# Design review: a minibinder against an adenine methyltransferase

The target is an adenine methyltransferase from the Terrabacteria group, and the sequence used here may be a single domain of the enzyme.

Target sequence: MGGHRVFCNPPYGREIGKWVEKAFRTNEDHGNLVVMLLPARTDTKWFHDYIYHKAEIRFIRGRLKFGDSKNSAPFPSMVVVYGQKGN

The site combines an accessible β-strand, a largely hydrophobic sheet surface and the loops beside them. The binder is a 76-residue miniprotein that meets it with two strands and a helix.

Starting binder sequence: EDDILIFIGFPFFSKNGKDDSSSDYILILEVDEKGKIKYLKVEYDGKEVPFEKSKAIEFYKMFKDYIFEILFFLLN

Co-folded model of the target and the binder:
Amino acid sequence: MGGHRVFCNPPYGREIGKWVEKAFRTNEDHGNLVVMLLPARTDTKWFHDYIYHKAEIRFIRGRLKFGDSKNSAPFPSMVVVYGQKGN
Amino acid sequence: EDDILIFIGFPFFSKNGKDDSSSDYILILEVDEKGKIKYLKVEYDGKEVPFEKSKAIEFYKMFKDYIFEILFFLLN
Repeated sequence: MGGHRVFCNPPYGREIGKWVEKAFRTNEDHGNLVVMLLPARTDTKWFHDYIYHKAEIRFIRGRLKFGDSKNSAPFPSMVVVYGQKGN
Repeated sequence: EDDILIFIGFPFFSKNGKDDSSSDYILILEVDEKGKIKYLKVEYDGKEVPFEKSKAIEFYKMFKDYIFEILFFLLN
């Protein structure tokens, strides 16, 4: 993961917080750009531990669609950006 | 240095975890700046597993344009 720009749309389950922590740690350790696509669940521990006041957030207006219409997301989404760091 | 590492969770053959939805399958790709695949694999529970390459590529193509739109428009 280090040395690359990273895009991550993790599995949306009980383990999502581990993916968010890994993204945060990767940016902290390597300074590389890490972008996540996540459900906009601002009440979670992982949001407050790794995103709030730690990443840029862009909330997605409307619902995302991937492929055909049956893959529409029924929930709001946010783009979370851990920005590339200079030295 | 223009290469992008992409992680996409998917319920490819994810069964039996519907309410717990543990992160069972993840598609991992290294692509160039134009989205051409240089490397791909699938992991389940952190371990590389066999997969049908054509189906994984089809799945990536569903997301490709959106991923690059995010990377270029929201971050530049």

Every structure and binding effect described here is predicted by computation, not measured.

In the starting model, the binder's first strand pairs with the target's strand, with backbone hydrogen bonds running from binder L5, F7 and G9 to target R5, F7 and N9. Binder F7 and second-strand I26 both rest against target W19. The binder's helix, from M62 to L75, covers target F7, L33, V35, L37, L64, F66, G67 and V79.

Swaps always refer to the binder. Each step is made on, and compared with, the parent sequence, meaning the best design up to that point.

## 1. D2E/G9K

The short version for D2E/G9K: likely no change in binding. Binder E2 forms a salt bridge with target R5 in place of a backbone hydrogen bond. On the first strand, K9 keeps the backbone pairing with target N9 and lays its side chain against target P10 and P11. These added contacts bring no net benefit, and the starting design remains the parent sequence.

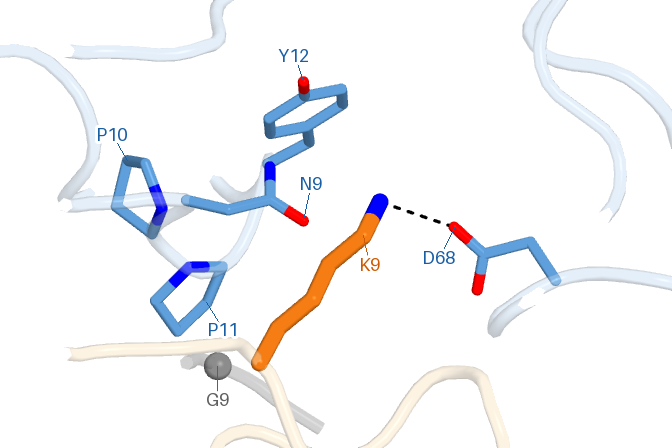
G9K, with the old side chain in gray, the new one in orange, and target residues including N9, P10 and P11 in blue. In every panel, a dashed line is a polar contact in that particular model; the text goes by what most predictions agree on, which may be fewer bonds.

## 2. D2E/D20W/I26F

Once D2E/D20W/I26F is introduced, the predicted interaction with the target weakens. Binder loop residue D20 gives up its salt bridge to target R14, and the tryptophan finds no lasting partner. On the second strand, F26 reaches target P10 and P11 as well as W19, but binder F7 loses its own contact with that tryptophan. Binder E2 keeps the backbone hydrogen bond to target R5. The lost charge pair or crowding by the new ring could each explain the decline. The swaps are dropped.

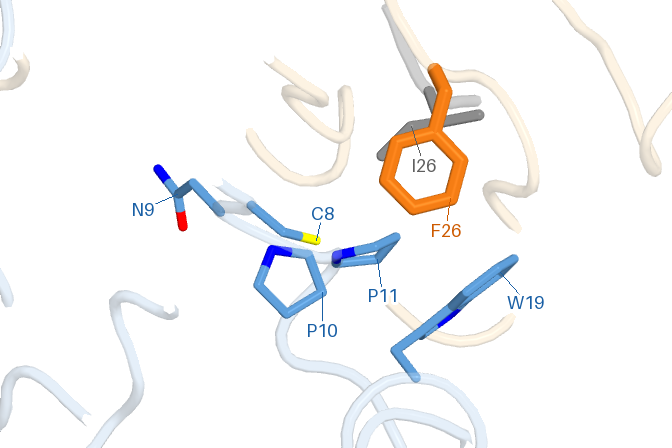
I26F beside target P10, P11 and W19.

## 3. F63I/L75V

F63I/L75V appears to have no effect on predicted binding. Both swaps shrink a hydrophobic side chain on the binder's helix. I63 still meets target F66, while V75 only grazes target R5 and L33, where leucine sat against the latter. Neither position seems to need its full bulk, and the parent sequence stays.

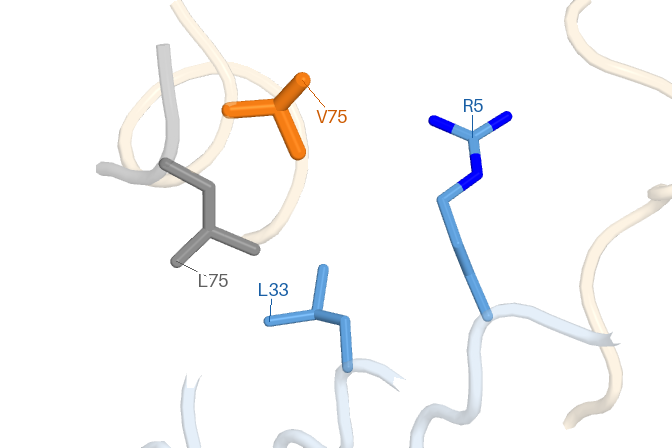
L75V near target R5 and L33, with the old binder superimposed on the new pose.

## 4. E1D/D3E/G9Y

The modelled grip of the E1D/D3E/G9Y variant neither tightens nor loosens. The two acidic exchanges preserve charge at the binder's N-terminus, in positions that hardly engage the target. Binder Y9 retains the backbone bond to target N9 and adds contact with target P11. As in step 1, a large side chain fits here without evident reward. Nothing is carried forward.

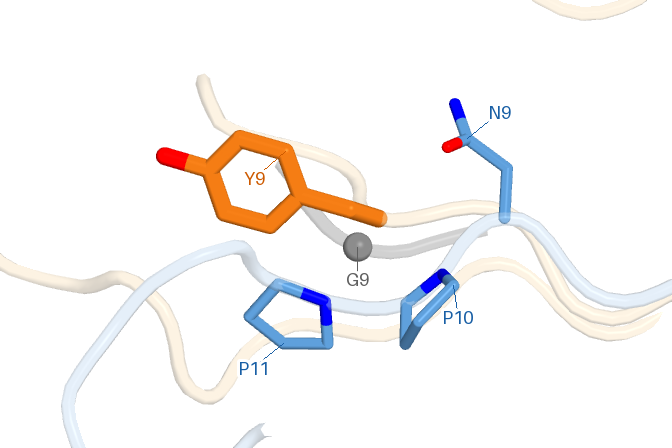
G9Y alongside target N9, P10 and P11.

## 5. L5E/F7Y

The L5E/F7Y variant is predicted to bind about as tightly as the parent sequence. Glutamate at binder position 5 loses leucine's contacts with target M1 and V6, and binder E30 loses a hydrogen bond to target H4. Binder Y7 sits against target V6, C8 and W19 just as phenylalanine does. Both swapped residues keep their backbone hydrogen bonds, which suggests that strand pairing matters more than the side chain at position 5. The parent sequence is retained.

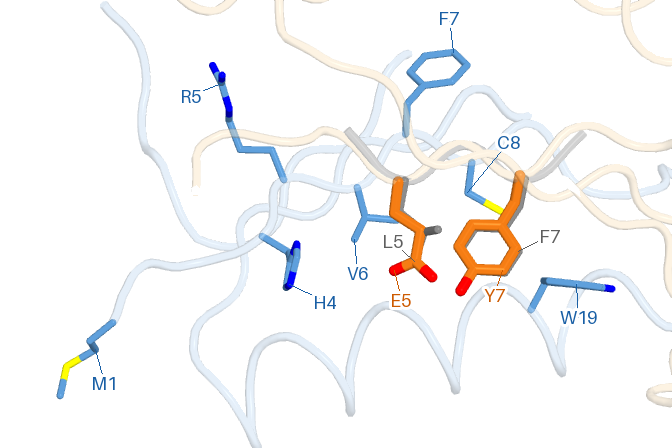
L5E and F7Y with target residues including M1, V6, C8 and W19.

## 6. L5I/I6V

L5I/I6V is worth a look, because it alters two neighboring strand residues without moving predicted binding. Binder position 5 shifts from target M1 and V6 to H4, and the hydrogen bond from binder E30 to that histidine disappears. The shorter binder V6 largely withdraws from target F7. Both new residues are β-branched and suit a strand, which may be why the pairing survives. Neither swap is kept.

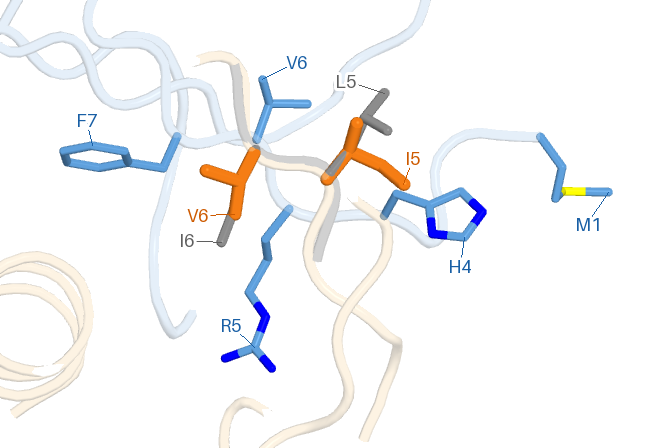
L5I and I6V opposite target M1 and H4 through F7.

## 7. E1D/M62Y

For E1D/M62Y, the short version is that binding likely stays the same. On the binder's helix, Y62 keeps methionine's contact with target G67 and adds a hydrogen bond to its backbone. Binder position 1 loses a faint contact with target R5. A new hydrogen bond to a loop may do little more than replace one to water. The parent sequence stands.

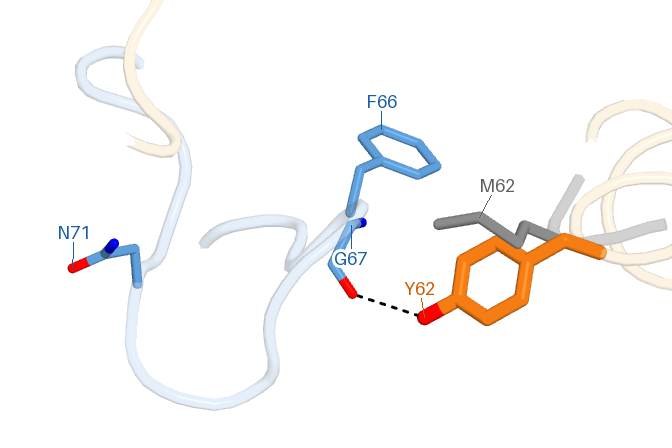
M62Y next to target F66, G67 and N71.

## 8. D2N/I8L/Y66M

With D2N/I8L/Y66M in place, the computed interaction with the target strengthens. On the binder's helix, M66 keeps tyrosine's contacts with target L37 and L64 but leaves target F66, and binder L71 gains contact with target F7. Binder N2 loses the backbone hydrogen bond to target R5, while strand residue L8 only brushes target F7 and N9.

A flexible methionine may let the helix settle better on the hydrophobic sheet than a bulky, polar-tipped ring does, but no variant separates the three swaps. All three enter the new parent sequence.

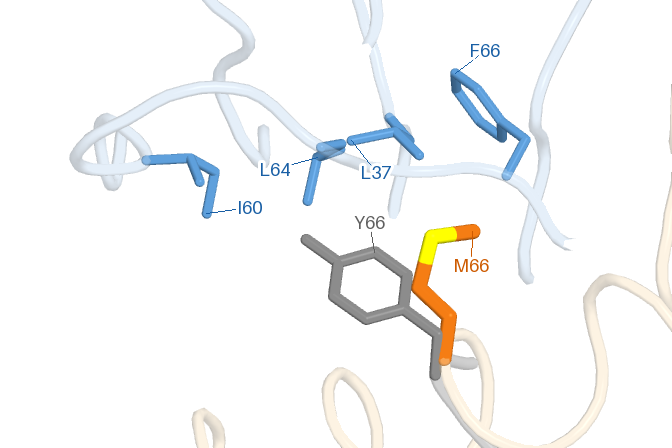
Y66M among target L37, I60, L64 and F66.

## 9. D3A/L5I

D3A/L5I appears to impair binding in the prediction. Binder position 3 stays at the fringe of target H4 and R5. Binder I5, like L5 in the current parent, touches target H4 and pairs with target R5 and F7. The contacts do not explain the loss. L5I is tolerated in step 6, so removing an acid near target R5 is a possible cause, although the background differs. Both swaps are discarded.

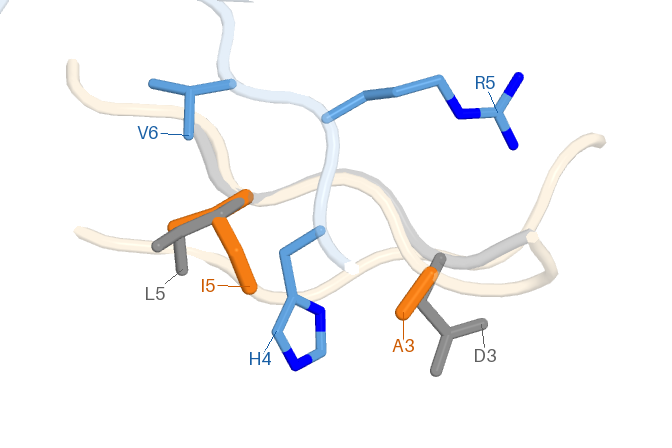
D3A and L5I beside target H4, R5 and V6.

## 10. S23W/I67W

The predicted grip of the S23W/I67W variant loosens sharply. Binder loop position 23 remains marginal to target P11, but the helix contacts change substantially. Where I67 rests on target F7, W67 instead meets target L37, I60 and L64. Binder F63 picks up target F7, while binder M66, I70 and L71 lose target L37, F7 and V35, respectively. The likeliest reading is that the indole is too large and disturbs its neighbors' fit, though it is not tested alone. The parent sequence is unchanged.

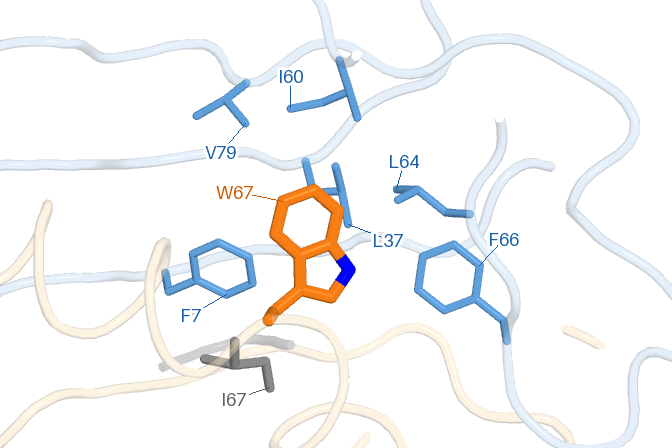
I67W amid target residues including F7, L37, I60 and L64.

## 11. F12D/S23P

The complex with the F12D/S23P variant is expected to be about as tight as the parent's. Both swaps lie in binder loops. Position 12 has no persistent partner before or after, and P23 gives up a glancing contact with target P11, which binder D24 now meets. These loop positions seem to contribute little, and the swaps are left behind.

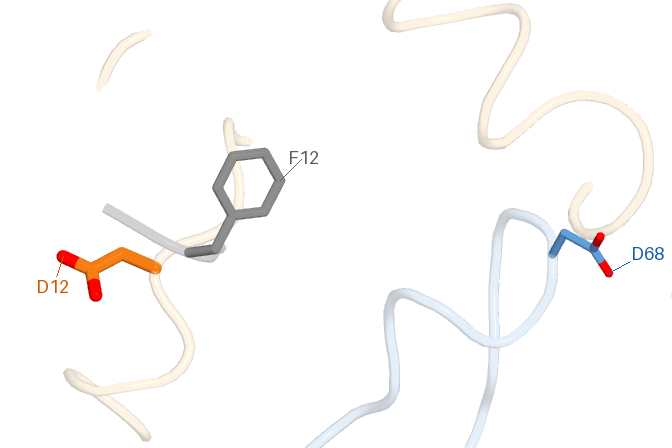
F12D shown with target D68.

## 12. I26M/F72L

I26M/F72L deserves a look, because it impairs predicted binding with little visible change. Binder M26 touches target P11 and W19, as isoleucine does in the parent, and helix position 72 loses only a slight contact with target R5. The contacts offer no clear explanation. Isoleucine may support the second strand better, or F72 may help the binder's own fold. Neither swap is adopted.

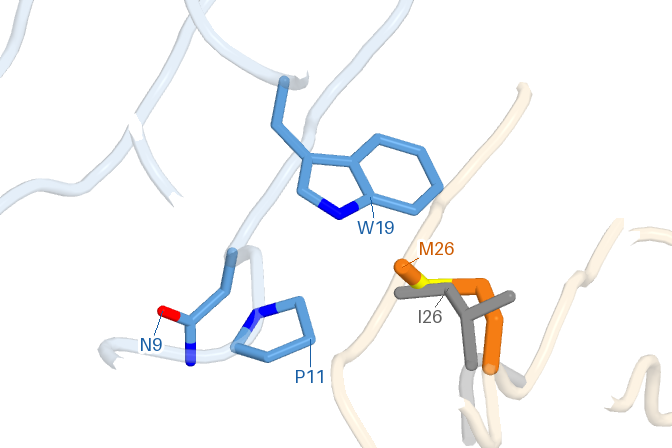
I26M near target N9, P11 and W19.

## 13. E1Q/F72M

In short, E1Q/F72M likely leaves binding as it is. Binder position 1 still skims target G3, and M72 loses the same slight contact with target R5 as L72 does. That contact therefore looks dispensable, which points tentatively to I26M as the cause of the decline in step 12. The parent sequence stays.

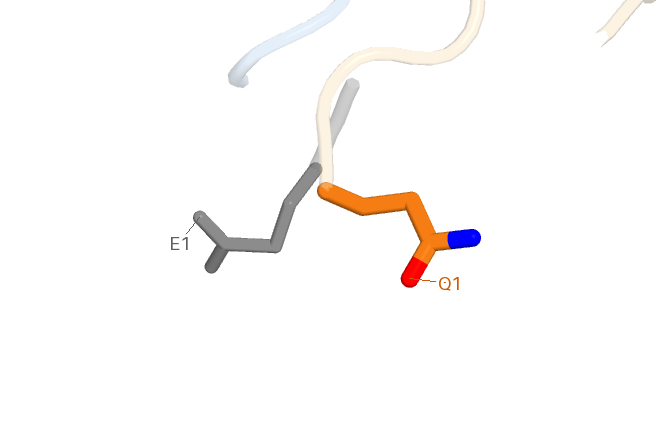
E1Q, with no target residue near enough to be drawn.

## 14. I70K/L75Y

Once I70K/L75Y is introduced, the modelled interaction weakens. In the parent, helix residue I70 lies against target F7 and V79; lysine loses both and scarcely reaches target I60. Binder position 75 trades its current partner, target V35, for target L33 and V81 and a hydrogen bond to target E56. Binder L8 also closes on target F7. Placing a charge over the hydrophobic sheet plausibly costs more than these additions return. The pair is dropped.

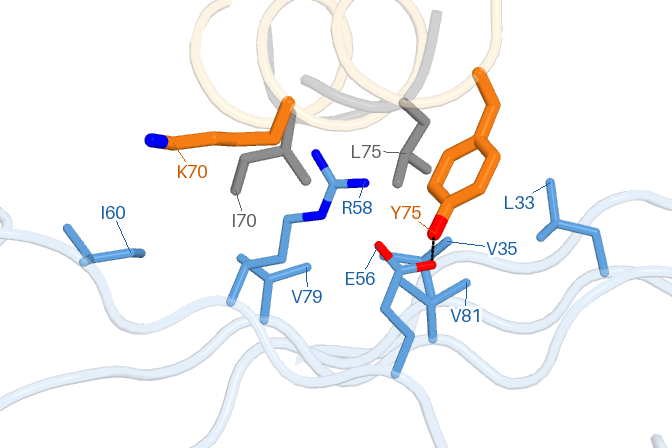
I70K and L75Y with target residues including L33, E56, I60, V79 and V81.

## 15. K15F/M62N

K15F/M62N appears to make no difference to computed binding. Binder loop position 15 forms no consistent contact with either side chain, and N62 on the helix still meets target G67. With methionine, tyrosine and asparagine all accepted, position 62 looks like a permissive rim site. The swaps are not carried forward.

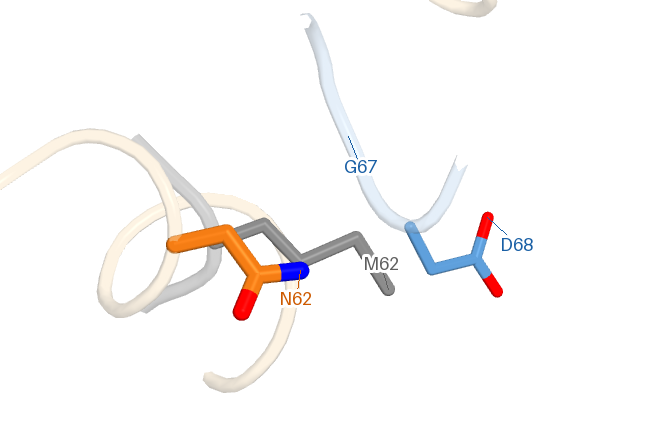
M62N beside target G67 and D68.

## 16. M66L/L74V

The predicted grip of the M66L/L74V variant tightens. Near the end of the binder's helix, L74 makes a backbone hydrogen bond to target R58, whereas V74 nestles against target V35 and V81. Farther back, binder L66 keeps target L64 but loses L37, and binder M62 leaves target G67. A compact valine may fit the patch of target valines better, but leucine at 66 could also contribute, for example by stabilizing the helix. Both swaps join the parent sequence.

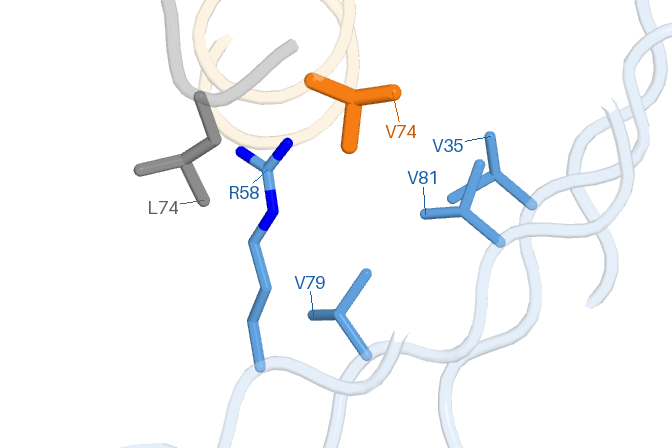
L74V facing target V35, R58, V79 and V81.

## 17. E1S/F73W

The E1S/F73W variant is predicted to bind more tightly than the parent sequence. On the binder's helix, F73 already lies against target R58 and makes a backbone hydrogen bond to it. W73 keeps both interactions and extends to target V79. A broad indole is well suited to lying along an arginine while covering a nonpolar neighbor. Binder S1 gains only a light touch on target G3, so the larger contact change is at 73, although the two effects are not separated. Both swaps are carried forward.

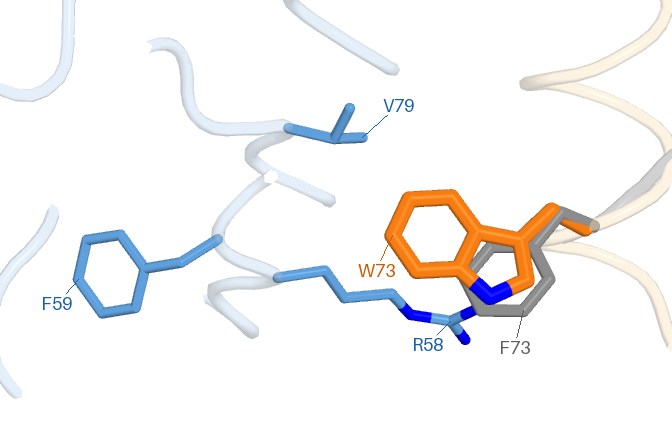
F73W alongside target R58, F59 and V79.

## 18. F7Y/D19K

F7Y/D19K is worth a look, because it leaves predicted binding unmoved, echoing step 5. Binder Y7 preserves the strand pairing and the contacts with target V6, C8 and W19, so either ring seems to serve. The charge reversal at binder loop position 19 engages nothing on the target, and a new contact between binder L75 and target K85 brings no evident gain. The parent sequence is retained.

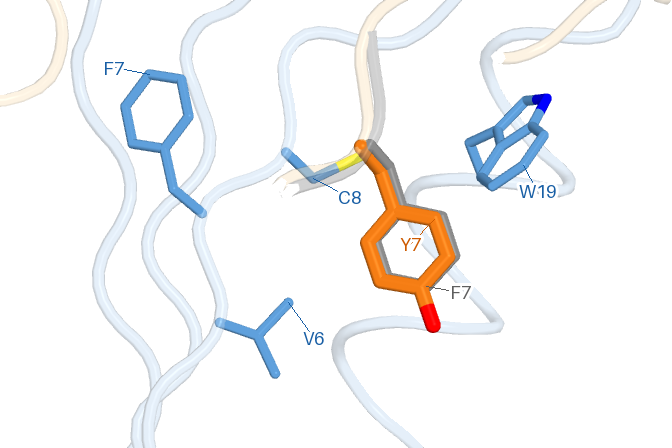
F7Y with target V6, F7, C8 and W19.

## 19. E30D/F63I

The short version for E30D/F63I: binding is likely unchanged. On the binder's second strand, the shorter D30 still touches and hydrogen-bonds to target H4. On the helix, I63 loses target F66 and only grazes target N9. Together with step 3, this suggests that a ring at binder position 63 is optional. Neither swap is kept.

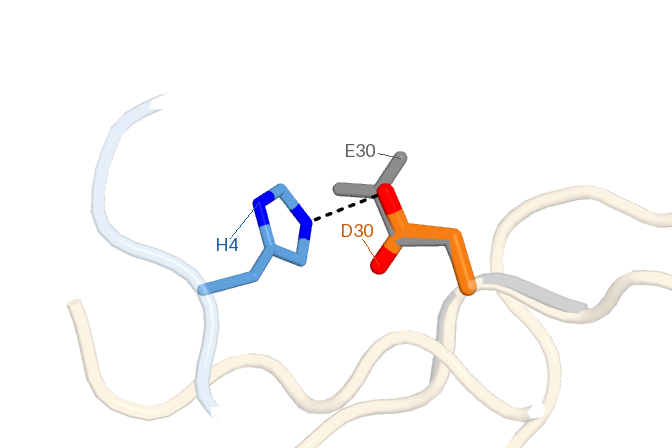
E30D next to target H4.

## The resulting design

The best design is the one from step 17, which carries E1S/D2N/I8L/Y66L/F73W/L74V relative to the start. It is predicted to bind far better than the starting design, and its interface is modelled with confidence.

Final binder sequence: SNDILIFLGFPFFSKNGKDDSSSDYILILEVDEKGKIKYLKVEYDGKEVPFEKSKAIEFYKMFKDLIFEILFWVLN

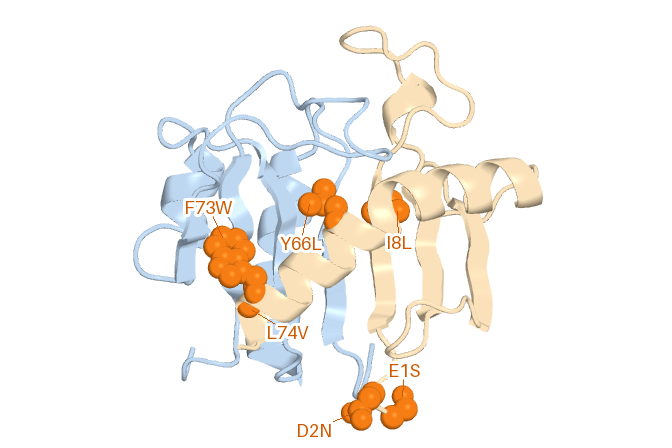
The whole final complex, with the target in pale blue, the binder in pale orange, and side chains that differ from the start as orange spheres.

## What this target wants from a binder

The predictions favor a paired strand beside a closely fitted hydrophobic helix. In the final model, binder positions 3, 5, 7 and 9 make backbone hydrogen bonds to target R5, F7 and N9. Phenylalanine or tyrosine suits binder position 7, against target W19. Isoleucine is the safest choice at neighboring binder position 26, since both variants that replace it fare worse, albeit with other swaps present. Enlarging binder G9 brings no predicted gain.

On the helix, the predictions favor aliphatic side chains over the target's F7, V35, L37, L64, V79 and V81: isoleucine at binder 67 and 70, leucine at 71, leucine or methionine rather than tyrosine at 66, and valine at 74. Tryptophan fits at binder 73, beside target R58 and V79. Each improvement comes from a group of swaps, so these individual preferences are inferences.

The models argue against great bulk at binder 67 and a charge at 70, and suggest caution in removing the binder's acids D3 and D20, near target R5 and R14. Binder positions 12, 15, 19, 62 and 63 tolerate the swaps tried, but show no predicted benefit from them.